# Mutating an antibody Fv against 5-formyltetrahydrofolate cyclo-ligase

The target is 5-formyltetrahydrofolate cyclo-ligase: MSSSQRTLGSAKQLLRKELKEKLRQMSHQDKAEQSKIITTKLFSMDIYKQSKSISLYLNMPTEVFTSDILADIFKSNKVCYIPRYIGKDMDMVYLKDQDDYDKLPVTSWNIKQPNDDEKRESSLNGNGLDLVIVPGLGFTKSGFRLGRGKGYYDQYFHKYENVFLKKPTTIGLAYTCQIKESLPIDDFDVQLDYVLYP

The starting Fv, numbered sequentially along each chain: VH: QVQLVQSGAEVKKPGASVKVSCKGSGYDFDDFYIHWVRQAPGQRLEWIGEIDPEFGYTKYNQKFKGRVTLTVDISASTAYMELSSLRSEDTAVYYCAREETTGFRISFDIWGQGTLVTVSS VL: DVVMTQSPLSLPVTPGEPASISCRSSQSLVFLLGVNRFNWYLQKPGQSPQLLIYGASRRASGVPDRFSGSGSGTDFTLKISRVEAEDVGVYYCMQAVSLPFTFGQGTKVEIK

Structure prediction before any mutation:
């Protein structure tokens, strides 16, 4: 029995559970192979090549691997920002280079980020971002995204637009199992510009 | 079935502490904030604090500063509220509630059954 | 702290009769994108609170169509088009725009 319009939250929760299980079943080798294909596609895009300032998530084990992308950002002398989560808020904060990355503490949820009280340049206080690379649990090819349910990226994009009066270009990275024909969508869920998959 | 089940009623003397448990079932416990709310006899509902089980962040109502501690045991899908230095004014039913967020709208969509804490000399 | 003020505090009704409850906040409850972080809860006798309305006007799952919420900013209204016996209890409004989250005094709806 499918969800009704009155149970949008339940439909999202059921789909998140399904997607988490599919991701848990992926082998490391399969993740590495698909991540390599996706990364190659990203590097061929003009928007990536021309971007000077990029926000890049630091992947959890169930997300497309971003280590090669981070390395290329530094090699290409692009400016890198990474997510920092504090309570119900998320911001994109400056990451200088590989040494800075290596020194980042690891949170209890296995993500590197600066400590809450460490001073870091915010993406919202500078000239903005050319590109935001976005994680999720599920995606459509048309750019709809299902996140973990706390709305961090959607909230960040709204804050960004209030400050800069425009949106950055957005690219979601997806394994094959994360691509869905449709997703249950709230009024304010942000549609991404691109979704890359193998 | 999604539910929150709380520990049983407690009777305490002034100055003691109480620890109320709230066990979640039927959903992924660490995906949702847990809030604590109390209701003294004849009084309105009063927010105590919140905890994010996934990231460990807490926020407390300043009214309770220094007396309340929220914790979780993720392996047991259980949240805890500890209130210390109890006073007779702390006599209330204490509820846990799950936060649901959809389209930037926050609500408490699932509530525990409540735990009566009585503080009497 | 945001002060939430309900009226009336007591509302005796006859079954089949409409009912209306008002709630006013001391500051705007508008969040990002014009969203109101405002909820209505019903606490039936001997039960914990249950969510009726979120986002000022959206019915929670399983809530009958006779319940509707309206308002924005600082003034909000809950309407019951035809009160039924199962609707008795205390109705609370809540703001969720800033911590601490705060509730109204409650409106006791009872059959006269």
């Amino acid at each position: 029995m499918s969800s009704s319009q009155r149970t949008l939250g339940s439909a999202k929760q059921l789909l998140r559970k399904e997607l988490k299980e599919k991701l848990r079943q992926m082998s490391h080798q399969d993740k590495a192979e698909q991540s390599k294909i996706i990364t190659t596609k990203l590097f061929s895009m003009d928007i990536y090549k021309q971007s000077k300032s990029i926000s890049l998530y630091l992947n959890m084990p169930t997300e497309v691997f971003t280590s090669d992308i981070l390395a290329d950002i530094f090699k290409s002398n692009k400016v890198c920002y990474i997510p920092r989560y504090i309570g119900k808020d998320m911001d994109m904060v400056y990451l200088k280079d590989q040494d800075d990355y290596d020194k980042l503490p690891v949170t209890s949820w296995n993500i590197k980020q600066p400590n809450d009280d460490e001073k870091r340049e915010s993406s919202l206080n500078g000239n903005g971002l050319d590109l935001v690379i976005v994680p999720g649990l599920g995606f459509t090819k048309s750019g709809f995204r299902l996140g973990r349910g706390k709305g961090y990226y959607d909230q960040y994009f709204h804050k960004y637009e209030n400050v800069f009066l425009k949106k950055p270009t957005t690219i979601g990275l997806a394994y094959t199992c994360q691509i869905k024909e449709s997703l249950p969508i709230d009024d304010f869920d942000v549609q991404l510009d691109y979704v890359l998959y193998p | 079935q999604v539910q929150l089940v709380q520990s049983g009623a407690e009777v305490k003397k002034p100055g003691a502490s109480v620890k109320v448990s709230c066990k979640g079932s039927g959903y992924d416990f660490d995906d949702f904030y847990i809030h604590w709310v109390r209701q003294a006899p004849g009084q309105r509902l009063e927010w105590i604090g919140e905890i994010d089980p996934e990231f460990g962040y807490t926020k407390y109502n300043q009214k309770f500063k220094g007396r309340v501690t929220l914790t979780v045991d993720i392996s047991a899908s259980t949240a805890y509220m500890e209130l210390s230095s109890l006073r007779s004014e702390d006599t209330a039913v204490y509820y846990c509630a799950r936060e649901e967020t959809t389209g930037f709208r926050i609500s408490f969509d699932i509530w525990g059954q409540g735990t009566l804490v009585t503080v009497s000399s | 702290d945001v002060v939430m003020t309900q009226s009336p505090l007591s509302l005796p009704v006859t079954p089949g009769e409409p009912a209306s409850i008002s709630c006013r906040s001391s500051q705007s409850l508008v969040f990002l994108l014009g969203v109101n972080r405002f909820n209505w809860y019903l606490q039936k006798p001997g039960q914990s609170p249950q969510l009726l309305i979120y986002g000022a006007s959206r019915r929670a799952s399983g809530v009958p169509d006779r319940f509707s919420g309206s308002g924005s900013g600082t003034d909000f209204t809950l309407k019951i088009s035809r009160v039924e016996a199962e609707d008795v209890g205390v109705y609370y409004c809540m703001q969720a725009v800033s911590l601490p989250f705060t509730f109204g005094q409650g409106t006791k709806v009872e059959i006269k």

All structures and binding outcomes here are computed predictions, with no measurements behind them.

## Round 1: heavy-chain F32I and E99F

Would these mutations make binding worse or better?

Prediction: Far worse.

In the starting design, our first parent, heavy-chain F32 rests against target Q13 and heavy-chain E99 forms a salt bridge with target K88. Phenylalanine cannot replace that charge pair, a plausible cause, but the variant has no reliable pose to inspect.

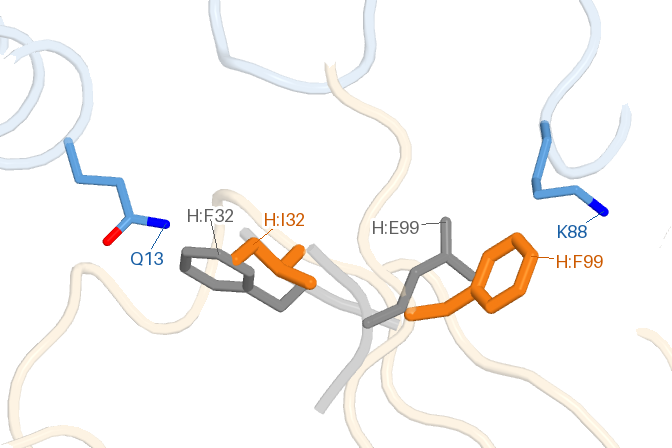
Heavy-chain F32I and E99F near target Q13 and K88, with old side chains gray, new ones orange and target residues blue. Only one of the repeated predictions is pictured each time, with dashes for its possible hydrogen bonds; the description keeps to bonds found in a majority of the models.

## Round 2: heavy-chain Y33H, Y57L and G103F

Is it true that this variant binds more poorly than the parent?

Prediction: Yes, far more poorly.

The parent's heavy-chain Y33 touches target K88, while heavy-chain Y57 and G103 hydrogen-bond to target Y85 and D186, respectively. No dependable pose emerges for the variant, leaving the culprit unclear.

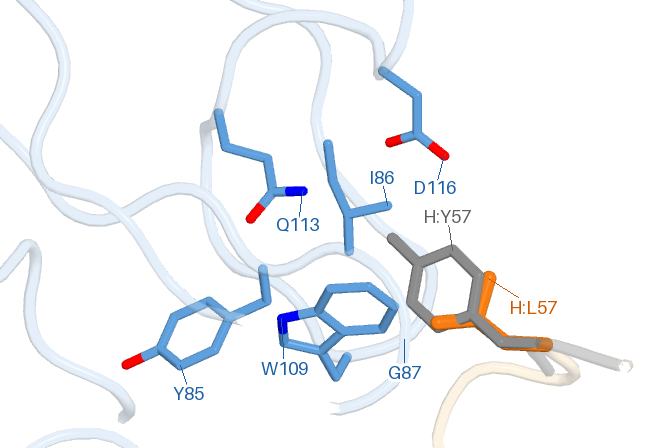
Heavy-chain Y57L, laid onto the parent's pose, near target Y85, I86, G87 and W109.

## Round 3: heavy-chain Y57A, light-chain F31Y

Is binding lower or higher after these mutations?

Prediction: Lower.

Alanine gives up the tyrosine's hydrogen bond to the target Y85 backbone and its packing against target I86, G87 and W109. That probably explains the drop, since light-chain position 31 only grazes target Q155 either way.

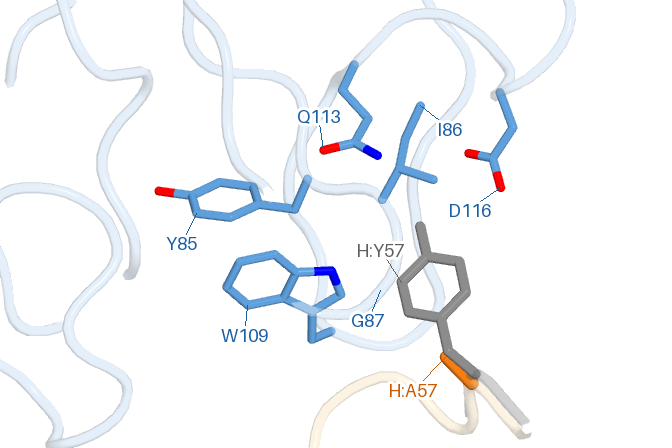
Heavy-chain Y57A near target Y85, I86, G87 and W109.

## Round 4: heavy-chain E50D, R105I and I106T

Good idea or bad idea for binding?

Prediction: Neither, really. Binding holds about steady, and the parent stays.

The shorter heavy-chain D50 still pairs with target K88, and the other two positions have little contact to lose. The pose shifts, trading a salt bridge to target D187 for one to target K20.

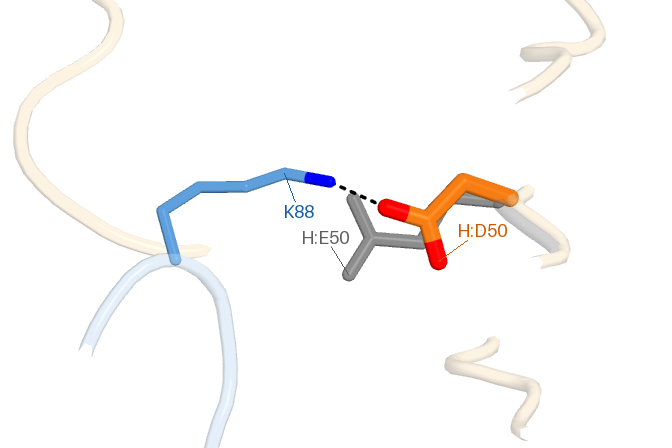
Heavy-chain E50D near target K88, with the parent laid onto the new pose.

## Round 5: heavy-chain G103R, light-chain S61G

How does this variant bind compared with the parent?

Prediction: More weakly.

The arginine leans on target F188, but the glycine's backbone hydrogen bond to target D186 disappears, as does light-chain R58's salt bridge to target D187. Those losses may outweigh the new packing. Light-chain position 61 stays peripheral.

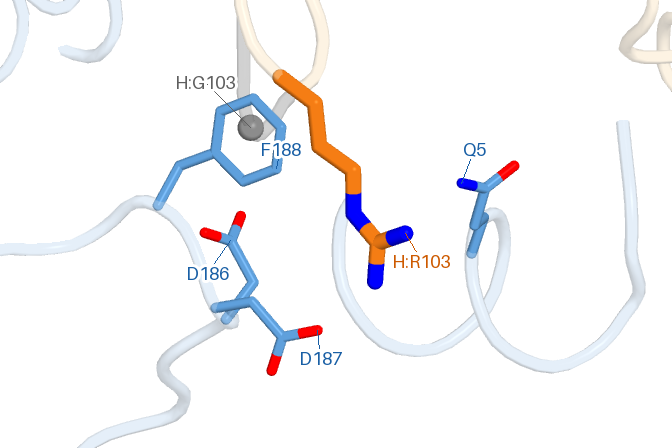
Heavy-chain G103R near target D186, D187 and F188.

## Round 6: heavy-chain D28W, E50A and R105M

Would this trio make the binder worse or better?

Prediction: Far worse.

Heavy-chain D28 and E50 pair with target K20 and K88 in the parent. Removing two acids facing lysines is a likely cause, though the variant's pose is too uncertain to confirm it.

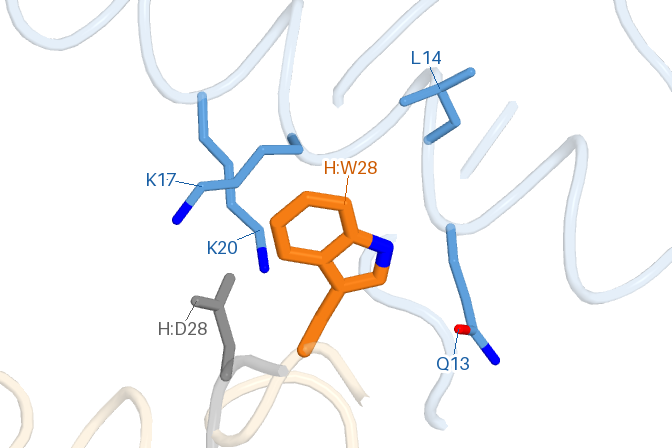
Heavy-chain D28W near target Q13, K17 and K20.

## Round 7: heavy-chain Y33D and Y57A

Is it true that this pair weakens binding?

Prediction: No, it binds more strongly and becomes the parent.

Where heavy-chain Y33 merely touches target K88, aspartate forms salt bridges with both target K88 and K150. The pose shifts, and heavy-chain A57 sits against target W109. Since Y57A accompanies a decline in round 3, the aspartate seems the likelier contributor, though neither is tested alone.

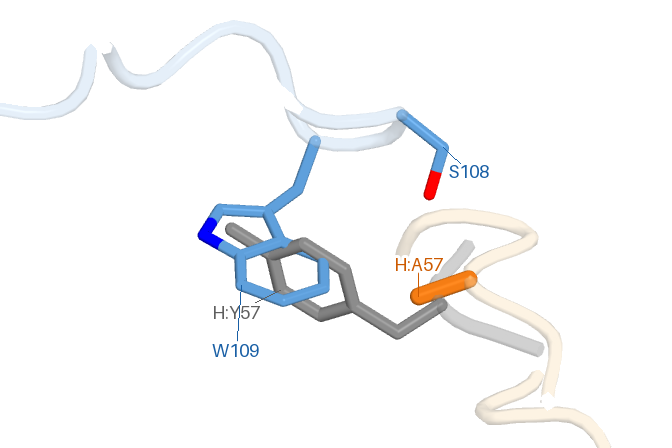
Heavy-chain Y57A near target S108 and W109, with the previous parent laid onto the new pose.

## Round 8: heavy-chain D28T and T102V, light-chain F31H

Does binding end up lower or higher?

Prediction: Higher, and all three mutations carry forward.

Light-chain H31 hydrogen-bonds to target Q155, which phenylalanine could only lean on. Heavy-chain position 28 trades a salt bridge with target K17 for a backbone hydrogen bond to target Q13, and heavy-chain position 102 moves from target Q5 to M1. New salt bridges elsewhere, to target R16, K20 and D89, may also help.

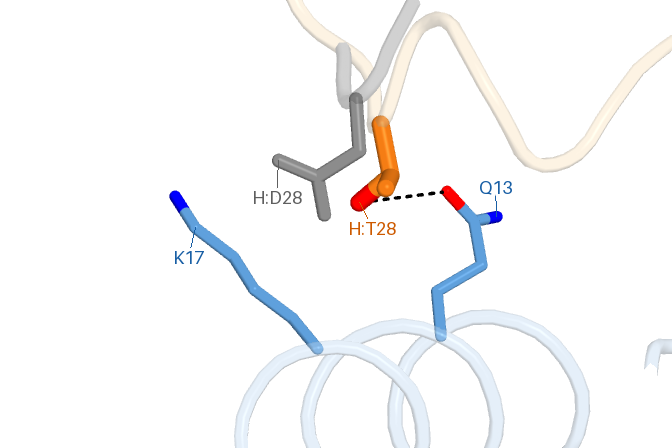
Heavy-chain D28T near target Q13 and K17.

## Round 9: heavy-chain T58P, G103K and F108L

Good move or bad move for binding?

Prediction: Good move. Affinity is expected to rise, and this becomes the parent.

Heavy-chain K103 pairs with target D187 and lies against target F188, which glycine only brushes. The other two positions make little or no contact, suggesting the lysine helps. Round 5's arginine, in an earlier parent, forms no such bridge, so positive charge alone seems insufficient.

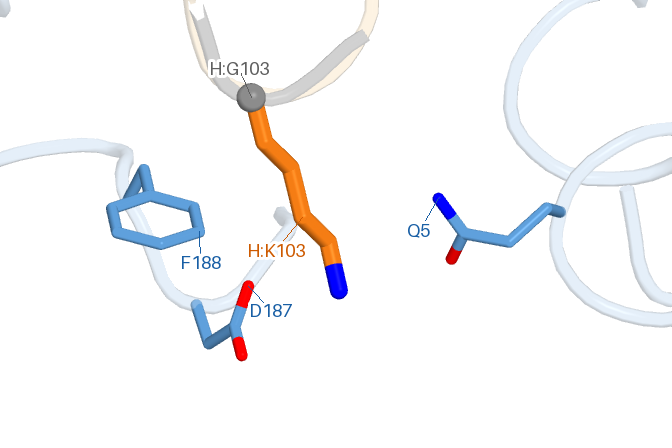
Heavy-chain G103K near target D187 and F188.

## Round 10: heavy-chain T101I, light-chain V30Q and A96S

How does binding compare with the parent's?

Prediction: About the same, so the parent stays.

Heavy-chain I101 gains packing against target K150, while light-chain H31 loses some against target Q155, perhaps cancelling out. Neither mutated light-chain position has a lasting target contact.

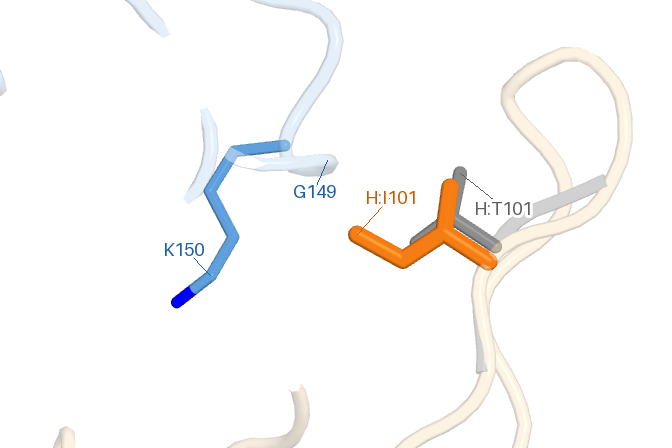
Heavy-chain T101I near target G149 and K150.

## Round 11: heavy-chain P58T and K103G, light-chain H31Y

Would these changes leave binding worse or better?

Prediction: Worse.

Light-chain Y31 keeps the histidine's hydrogen bonds to target D89 and Q155. The likelier problem is heavy-chain G103, which surrenders the bridge to target D187 and most contact with target F188. Bridges to target R16 and D89 also vanish.

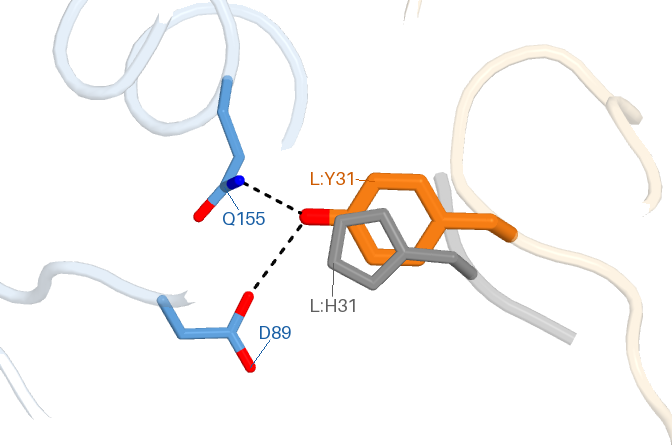
Light-chain H31Y near target D89 and Q155.

## Round 12: heavy-chain D33S, light-chain H31W and L99Q

Suppose a colleague expects poorer binding here. Does the prediction agree?

Prediction: Yes, far poorer.

Serine loses the aspartate's bridges to target K88 and K150. Tryptophan touches target D89 but makes neither of the histidine's hydrogen bonds, and glutamine drops the leucine's contact with target G87. Any of these could contribute.

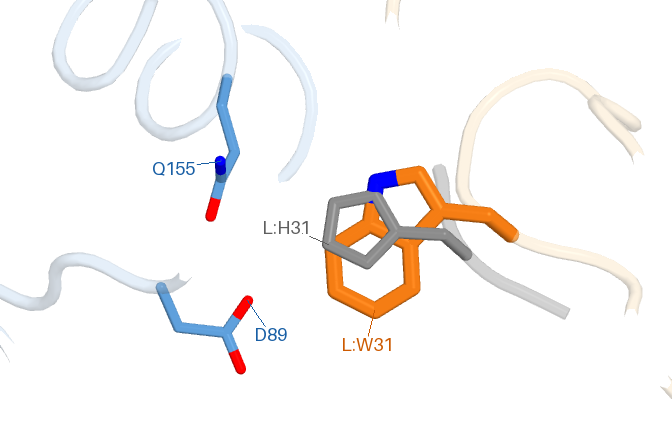
Light-chain H31W near target D89 and Q155.

## Round 13: heavy-chain T28D, D33Y and A57Y

Is binding lower or higher with these starting residues restored?

Prediction: Much lower.

Heavy-chain Y33 touches target K150 and hydrogen-bonds to target Y152, apparently a poor exchange for two salt bridges. Heavy-chain D28 loses the hydrogen bond to target Q13, and heavy-chain Y57 contacts target W109 but no longer S108.

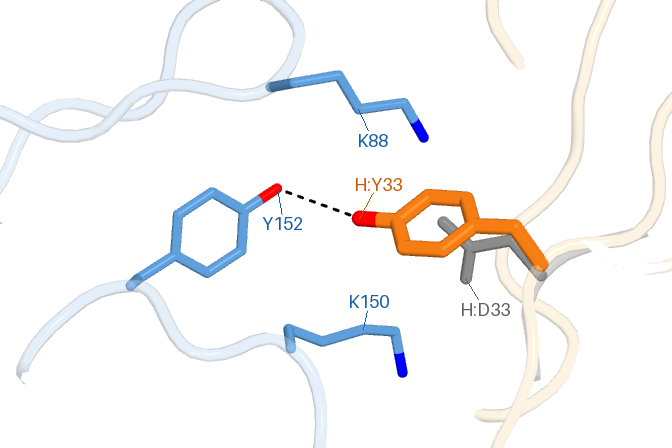
Heavy-chain D33Y near target K88, K150 and Y152.

## Round 14: heavy-chain A57V, light-chain L99K

Is this pair a good idea or a bad one?

Prediction: A bad one; binding drops sharply.

In the parent, heavy-chain A57 nestles against target S108 and W109, and light-chain L99 against target G87. Valine might crowd its site, or lysine might repel target K88, but without a trustworthy pose these are guesses.

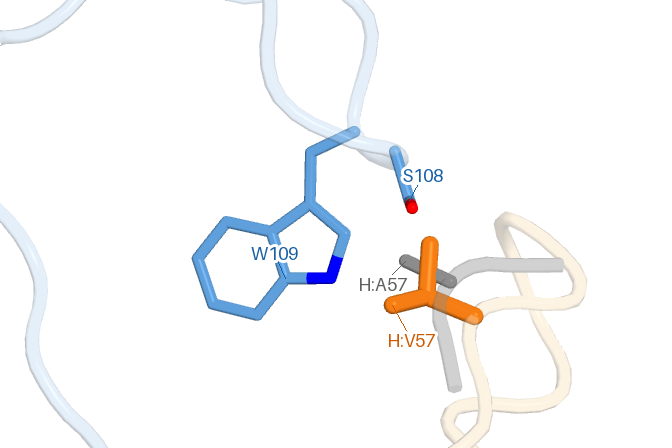
Heavy-chain A57V near target S108 and W109.

## Round 15: heavy-chain Y27H and D33H, light-chain H31L

How does this variant bind relative to the parent?

Prediction: Far more weakly.

Heavy-chain H33 still reaches target K88 and K150, but with a hydrogen bond and packing instead of salt bridges. Light-chain L31 loses the hydrogen bonds to target D89 and Q155. Heavy-chain H27's new contact with target K17 apparently cannot compensate.

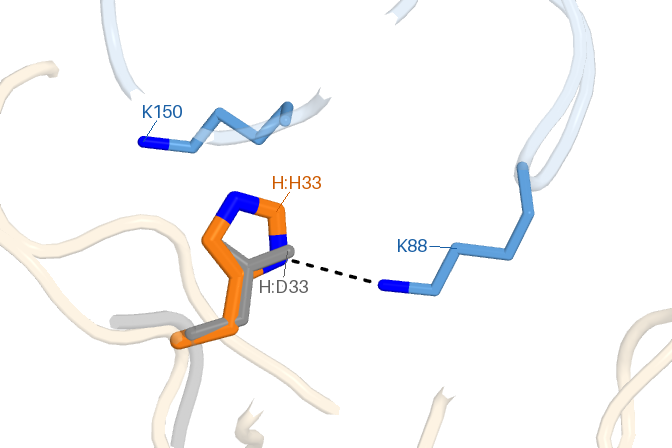
Heavy-chain D33H near target K88 and K150.

## Round 16: heavy-chain A57T, E100W and I106W

Would these larger side chains make binding worse or better?

Prediction: Far worse.

Threonine adds hydrogen bonds to target S108 and W109, and the tryptophans lie against target M1 and K88. Contacts elsewhere with target R16 and F188 are lost, but that hardly explains so large a drop.

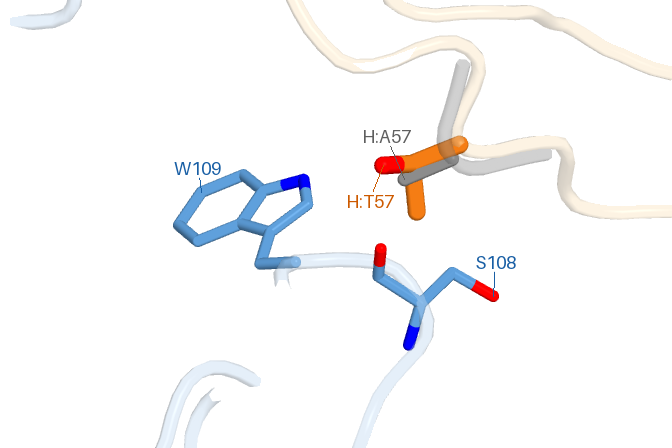
Heavy-chain A57T near target S108 and W109.

## Round 17: heavy-chain F32M and I106A, light-chain Y54D

Is it true that this combination binds more poorly?

Prediction: Yes, by a wide margin.

The parent's phenylalanine, isoleucine and tyrosine press against target Q13, K88 and M1, respectively. Their replacements make little or no contact, so lost packing is a likely cause, along with a broken salt bridge to target D89.

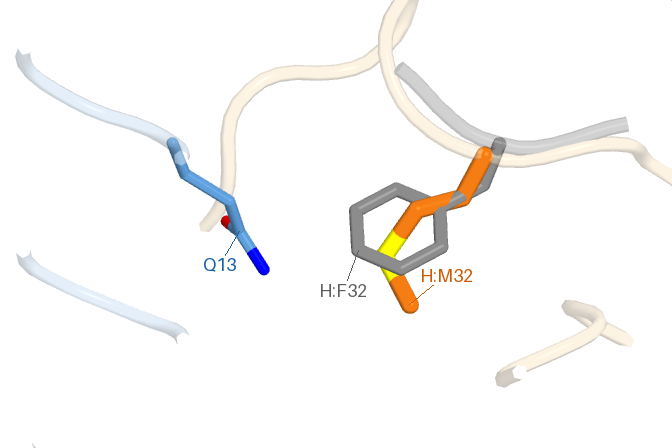
Heavy-chain F32M near target Q13.

## The resulting design

The best design comes from round 9: VH: QVQLVQSGAEVKKPGASVKVSCKGSGYTFDDFDIHWVRQAPGQRLEWIGEIDPEFGAPKYNQKFKGRVTLTVDISASTAYMELSSLRSEDTAVYYCAREETVKFRISLDIWGQGTLVTVSS VL: DVVMTQSPLSLPVTPGEPASISCRSSQSLVHLLGVNRFNWYLQKPGQSPQLLIYGASRRASGVPDRFSGSGSGTDFTLKISRVEAEDVGVYYCMQAVSLPFTFGQGTKVEIK

It carries heavy-chain D28T, Y33D, Y57A, T58P, T102V, G103K and F108L, plus light-chain F31H. It is predicted to bind far better than the start, with a confidently modelled interface.

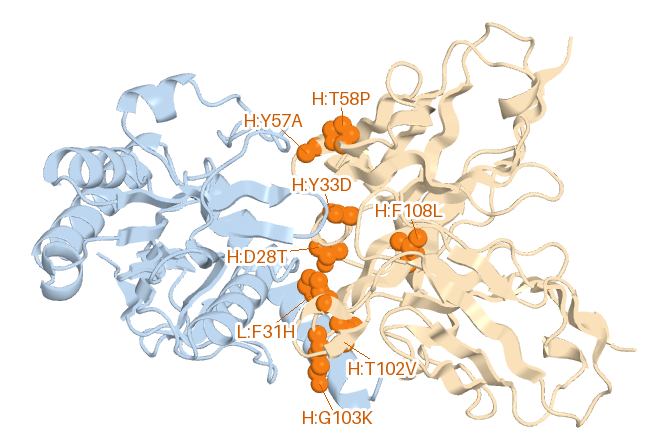
The final complex, with the target pale blue, the binder pale orange and side chains that differ from the start as orange spheres.

## What this target wants from a binder

The predictions favor acids facing the target's basic residues. Heavy-chain D33 bridges target K88 and K150, supported by heavy-chain E50, D52 and E99, while heavy-chain D30, D31 and E54 cover target R16, K20 and R148.

They also favor lysine at heavy-chain 103, beside target D187 and F188, and a hydrogen-bonding ring such as histidine at light-chain 31, beside target D89 and Q155. Heavy-chain F32, F55, F104 and I106 and light-chain Y54 and L99 supply aromatic and aliphatic packing. Alanine appears to suit heavy-chain 57 once heavy-chain D33 is present.

The predictions argue against neutralizing the acids around target K88, stripping away that packing, or enlarging heavy-chain A57. Because every round combines mutations, each single-position preference remains an inference.